Engineer: The target is a helix-turn-helix domain-containing protein from Selenomonadaceae: MISKRIKELRTEKNLTQKELANLLSLTPKMISFYELGQRTPPSDIILKLAEIFNVSTDYLLGRESDEYDKLSNENLPKLNKKDKKDISKILDALVNDLAGKEAVAFYNGDEELDDETRALIAQSLKVSAVIAKQKAKEKFTPKKYKKNDNE

The starting minibinder is: SKESEIQKKVIKVYEEILARLMNMIEKLEKEIKESKKGKKKKKKKLFFLKPLYEDAREQLIRLMIKFRENNQ

Analyst: Every structure and outcome discussed here is computed, not measured.

Engineer: What do L49->K and L52->Y do in the binder's second helix?

Analyst: They are strongly disfavored by the calculation. L49 packs against target I90, and L52 against target S128 and A129; afterward, no reliable pose emerges. Added charge or bulk may not fit this largely nonpolar surface.

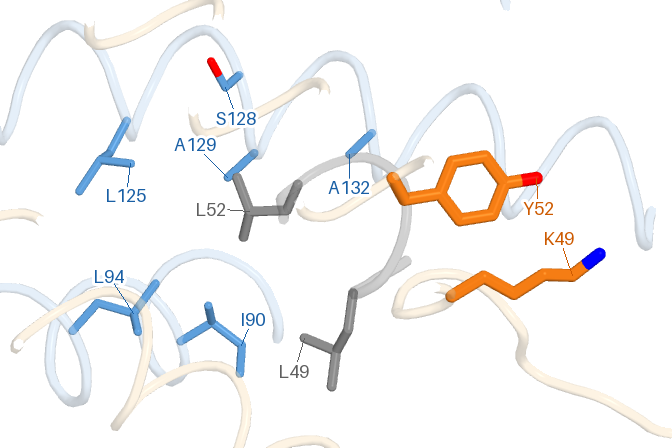
L49->K and L52->Y near target I90, S128 and A129, with old side chains gray, new ones orange and target residues blue. Here and below, any dashes link polar atoms that lie close in one sampled model; the text counts only contacts that most of the models share.

Engineer: What about K40->R and K44->Y, earlier in that helix?

Analyst: The predicted effect is positive, so this candidate becomes the reference. K40 has no steady partner, whereas R40 grazes target F140. K44 only brushes target A136, whereas Y44 lies against A136, K137 and F140. The ring plausibly adds packing surface, though neither swap is tested alone.

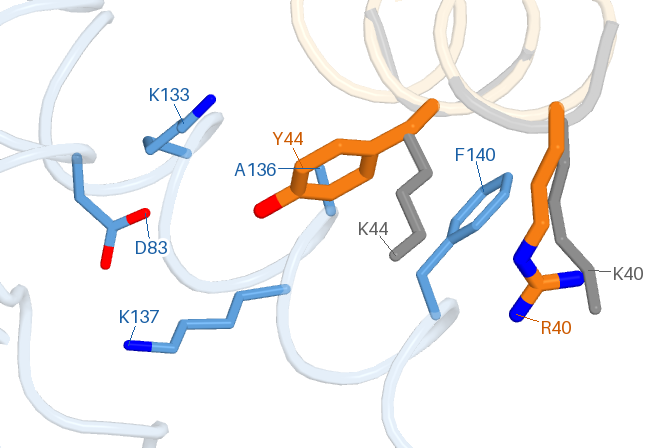
K40->R and K44->Y near target A136, K137 and F140.

Engineer: And I17->M in the first helix, with F48->M in the second?

Analyst: The pair is predicted to destabilize the complex greatly. In the reference, I17 meets target L94 and L125, while F48 nestles among target I87, I90, A129, A132 and K133. The candidate has no dependable pose, suggesting that shape matters alongside hydrophobicity.

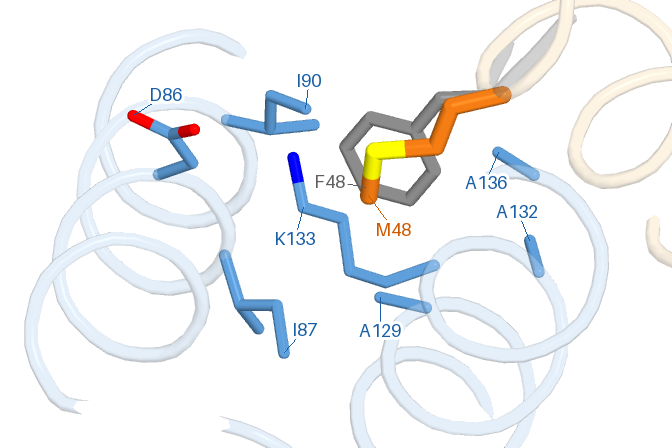
F48->M among target I87, I90, A129 and A132.

Engineer: How do the second-helix neighbors D55->W and A56->L fare?

Analyst: They are computed to be highly unfavorable. D55 hydrogen-bonds to target S128, and A56 skims target L125. The larger residues yield no trustworthy pose, perhaps through crowding or removal of that bond.

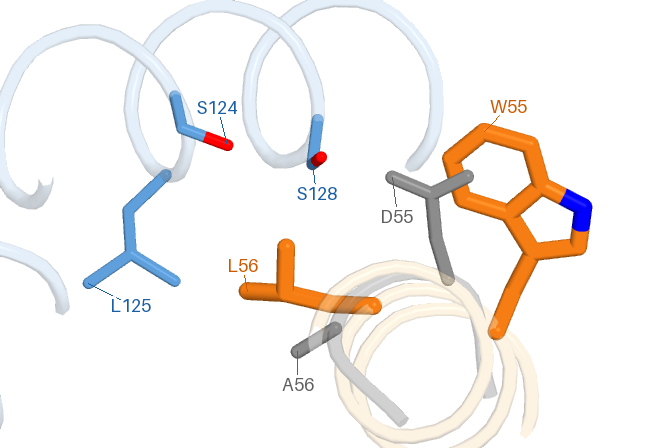
D55->W and A56->L near target L125 and S128.

Engineer: What does E16->N do in the first helix?

Analyst: The predicted effect is neutral, and the reference stays. E16 has no lasting contact, and N16 only grazes target K101. Binder R20 trades a hydrogen bond to target A93's backbone for a salt bridge with D97.

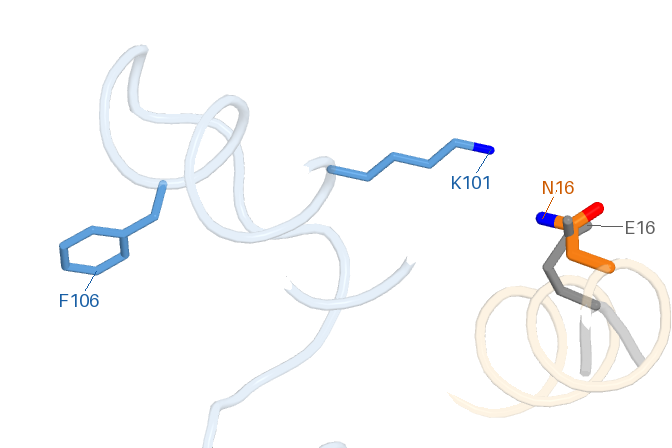
E16->N near target K101 and F106.

Engineer: Suppose we combine I17->L with F48->Y?

Analyst: The calculation strongly disfavors this candidate. Leucine moves a branch point and tyrosine adds a hydroxyl, yet no convincing pose replaces the hydrophobic contacts of I17 and F48. One or both sites may need a close fit, but both failed-to-dock candidates alter them together.

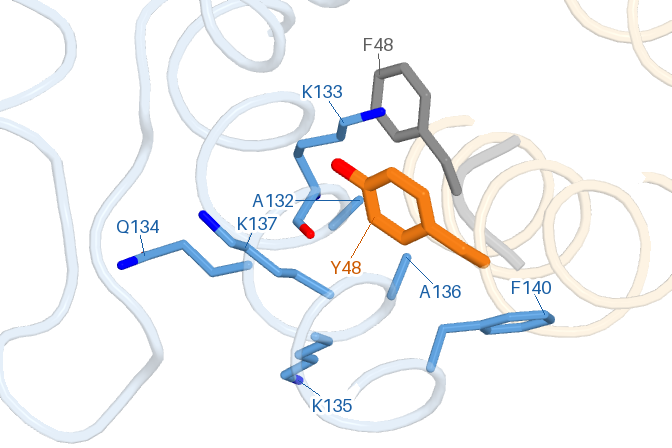
F48->Y near target A132, K133 and A136.

Engineer: What about I6->Q, near the binder's N-terminus?

Analyst: It is predicted to stabilize the complex and joins the reference. I6 has no steady contact, and Q6 merely brushes D114 in a target loop, which hardly explains the gain. The pose shifts: binder Y14 reaches target T117, M24 reaches L94, and R20 bonds to D97's backbone instead of A93's.

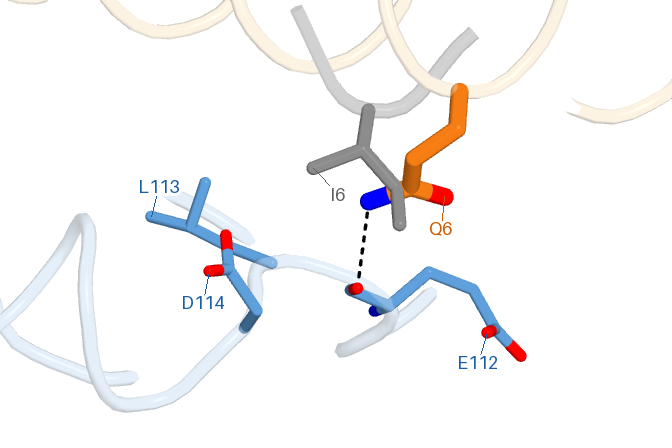
I6->Q beside target E112, L113 and D114.

Engineer: And shortening a second-helix side chain with Q59->N?

Analyst: That is computed to be unfavorable. Q59 skims target S124 and S128, while N59 hydrogen-bonds to S124. However, the binder moves and loses those three recently gained contacts, which may outweigh the new bond.

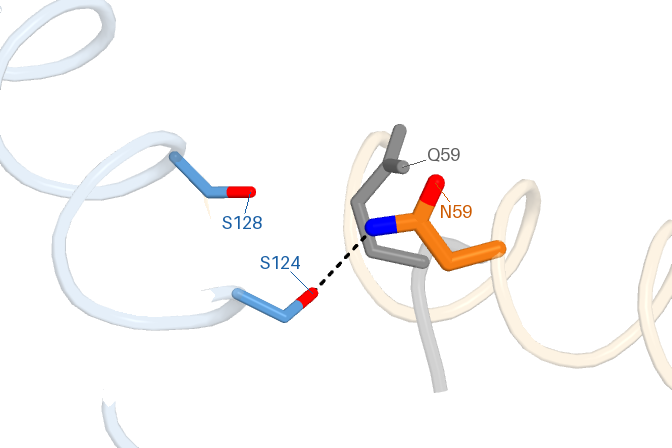
Q59->N near target S124 and S128.

Engineer: What happens with R20->W and L49->A, one in each helix?

Analyst: The predicted effect is strongly negative. R20 bonds to target D97's backbone and packs against L98. In a shifted pose, W20 covers target I90, A93, L94 and D97 without that bond. A49 loses leucine's contact with I90, probably being too short.

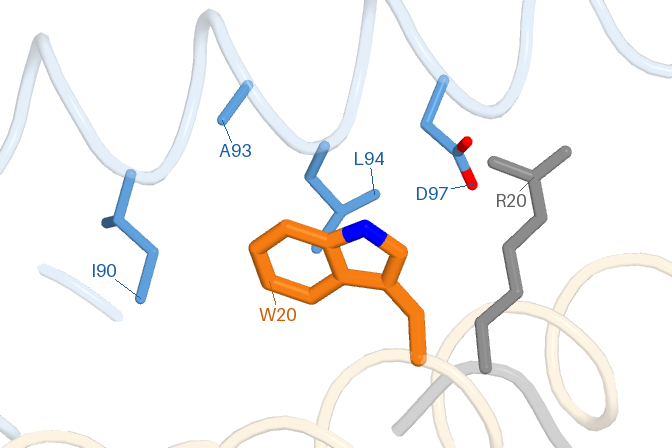
R20->W near target I90, A93, L94 and D97.

Engineer: How about replacing two tyrosines, with Y14->L and Y44->I?

Analyst: This is heavily disfavored by the calculation. Y14 spans target T117 and I121, but L14 retains only I121. Y44, which hydrogen-bonds to target D86 in the current reference, becomes an isoleucine resting on F140 as the pose moves. Aliphatic residues may lack the needed reach or hydroxyl.

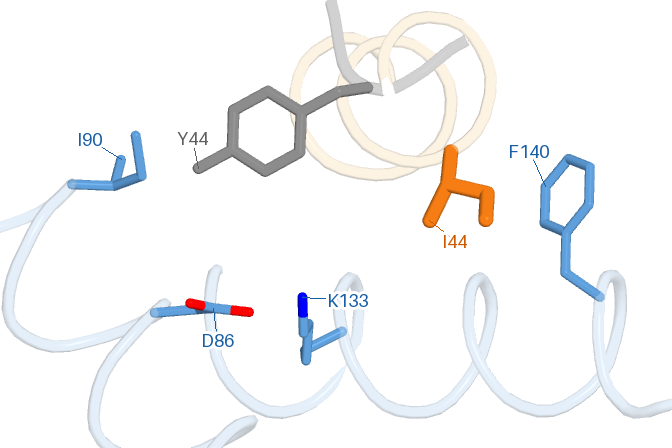
Y44->I near target D86, K133 and F140.

Engineer: And L21->F in the first helix, with Q59->A in the second?

Analyst: Together they are predicted to destabilize the complex severely. L21 rests on target L98, whereas F21 meets L94, and A59 loses glutamine's light contact with the target serines. The ring may force the accompanying shift, which costs R20 and Y44 their hydrogen bonds to target D97 and D86.

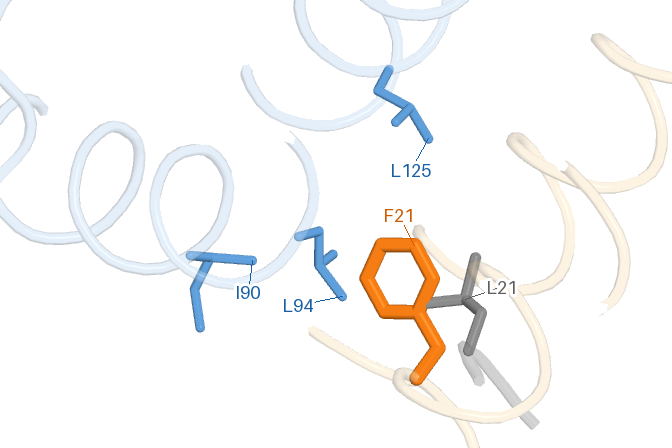
L21->F near target I90, L94 and L125.

Engineer: What do F47->S and A56->V do in the second helix?

Analyst: The calculation shows essentially no change, so the reference stands. F47 packs against target K139 and F140, while S47 only skims A132, A136 and F140. V56, like alanine, brushes target L125. New contacts in a shifted pose, including binder V13 with target I121, may compensate.

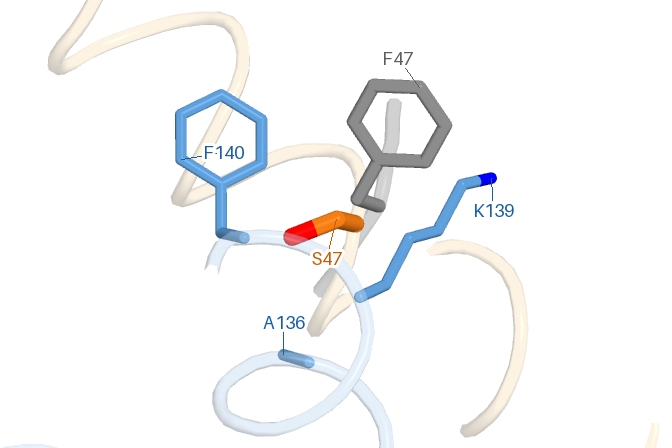
F47->S near target A136, K139 and F140.

Engineer: What about L60->F, farther along that helix?

Analyst: It is computed to be unfavorable. L60 sits against target I121, but F60 finds no steady partner and the binder shifts. The rigid ring apparently fits less well than leucine.

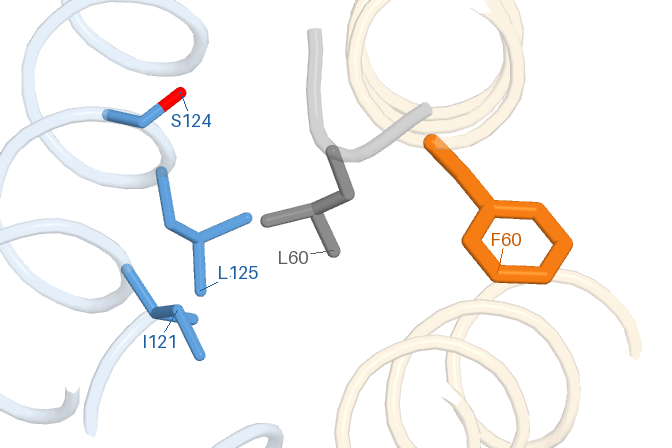
L60->F near target I121, S124 and L125.

Engineer: And K9->M with V10->E in the first helix?

Analyst: The predicted effect is negative. K9 only grazes target N108, whereas M9 contacts Y107, E111, E112 and L113. V10 rests on target L113, while E10 moves to T117. Despite methionine's broader contact, the pose shifts and binder I17 loses target L98. Glutamate may also be unwelcome near this acidic loop.

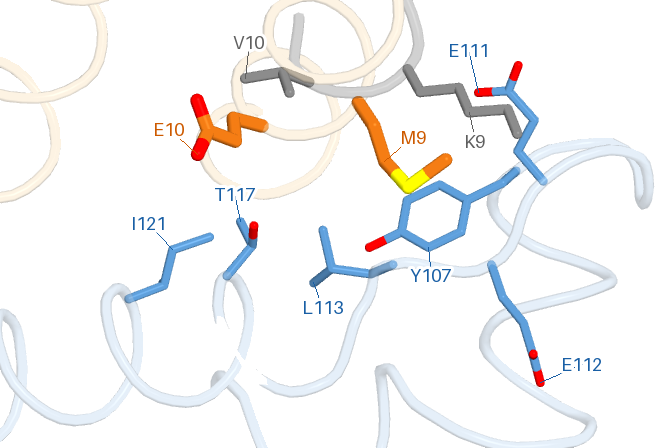
K9->M and V10->E near target Y107, E111, L113 and T117.

Engineer: How does R20->F fare alongside D55->P?

Analyst: The pair is computed to be very unfavorable. R20 and D55 hydrogen-bond to target D97's backbone and S128, respectively, and no credible pose remains without them. Neither replacement side chain can make those bonds, and proline may distort the second helix.

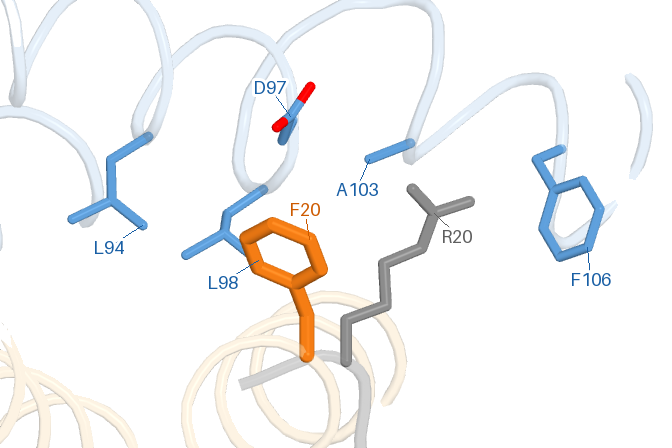
R20->F near target L94, D97 and L98.

Engineer: What about K43->M and P51->N, both in the second helix?

Analyst: They are favored by the calculation and enter the reference. M43 packs against target F140, as K43 does, but without the charge. P51 has no steady contact, while N51 brushes target A132 and K135. Removing proline may steady the helix, though neither swap is isolated. Binder K9 gains contacts with target N108 and E111, while Y44 leaves D86.

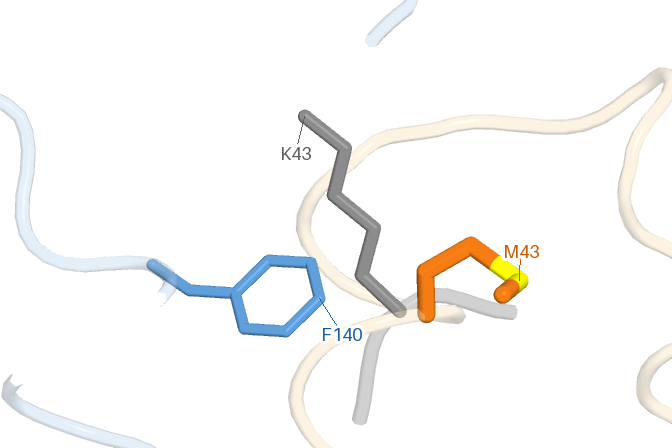
K43->M beside target F140.

Engineer: Which design is best overall?

Analyst: That last candidate, carrying I6->Q, K40->R, K43->M, K44->Y and P51->N. It is strongly favored over the start by the calculation, with a confidently predicted interface.

Its sequence is: SKESEQQKKVIKVYEEILARLMNMIEKLEKEIKESKKGKRKKMYKLFFLKNLYEDAREQLIRLMIKFRENNQ

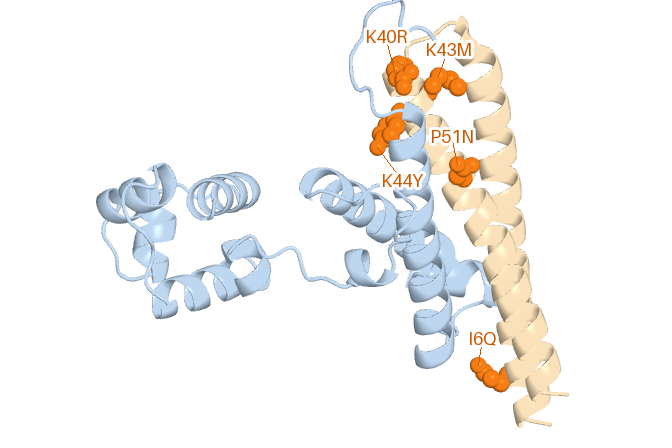
The final complex, with the target pale blue, the binder pale orange and side chains differing from the start as orange spheres.

Engineer: What does this target want from a binder?

Analyst: The predictions favor well-fitted hydrophobic side chains along both helices. Binder I17 and L21 cover target L98, Y14 and L60 meet I121, and F48, L49 and L52 cover I90, A129 and A132. Around target F140, they favor binder R40, M43 and aromatic Y44. Polar anchors complete the interface: binder R20 with target D97, and D55 with S128. Glutamine is preferred to isoleucine at binder position 6.

They argue against larger rings at binder positions 21 and 60, shortening Q59, replacing the polar anchors with nonpolar residues, and even conservative changes to I17 and F48 together. Most of this evidence comes from paired swaps, so individual contributions remain uncertain.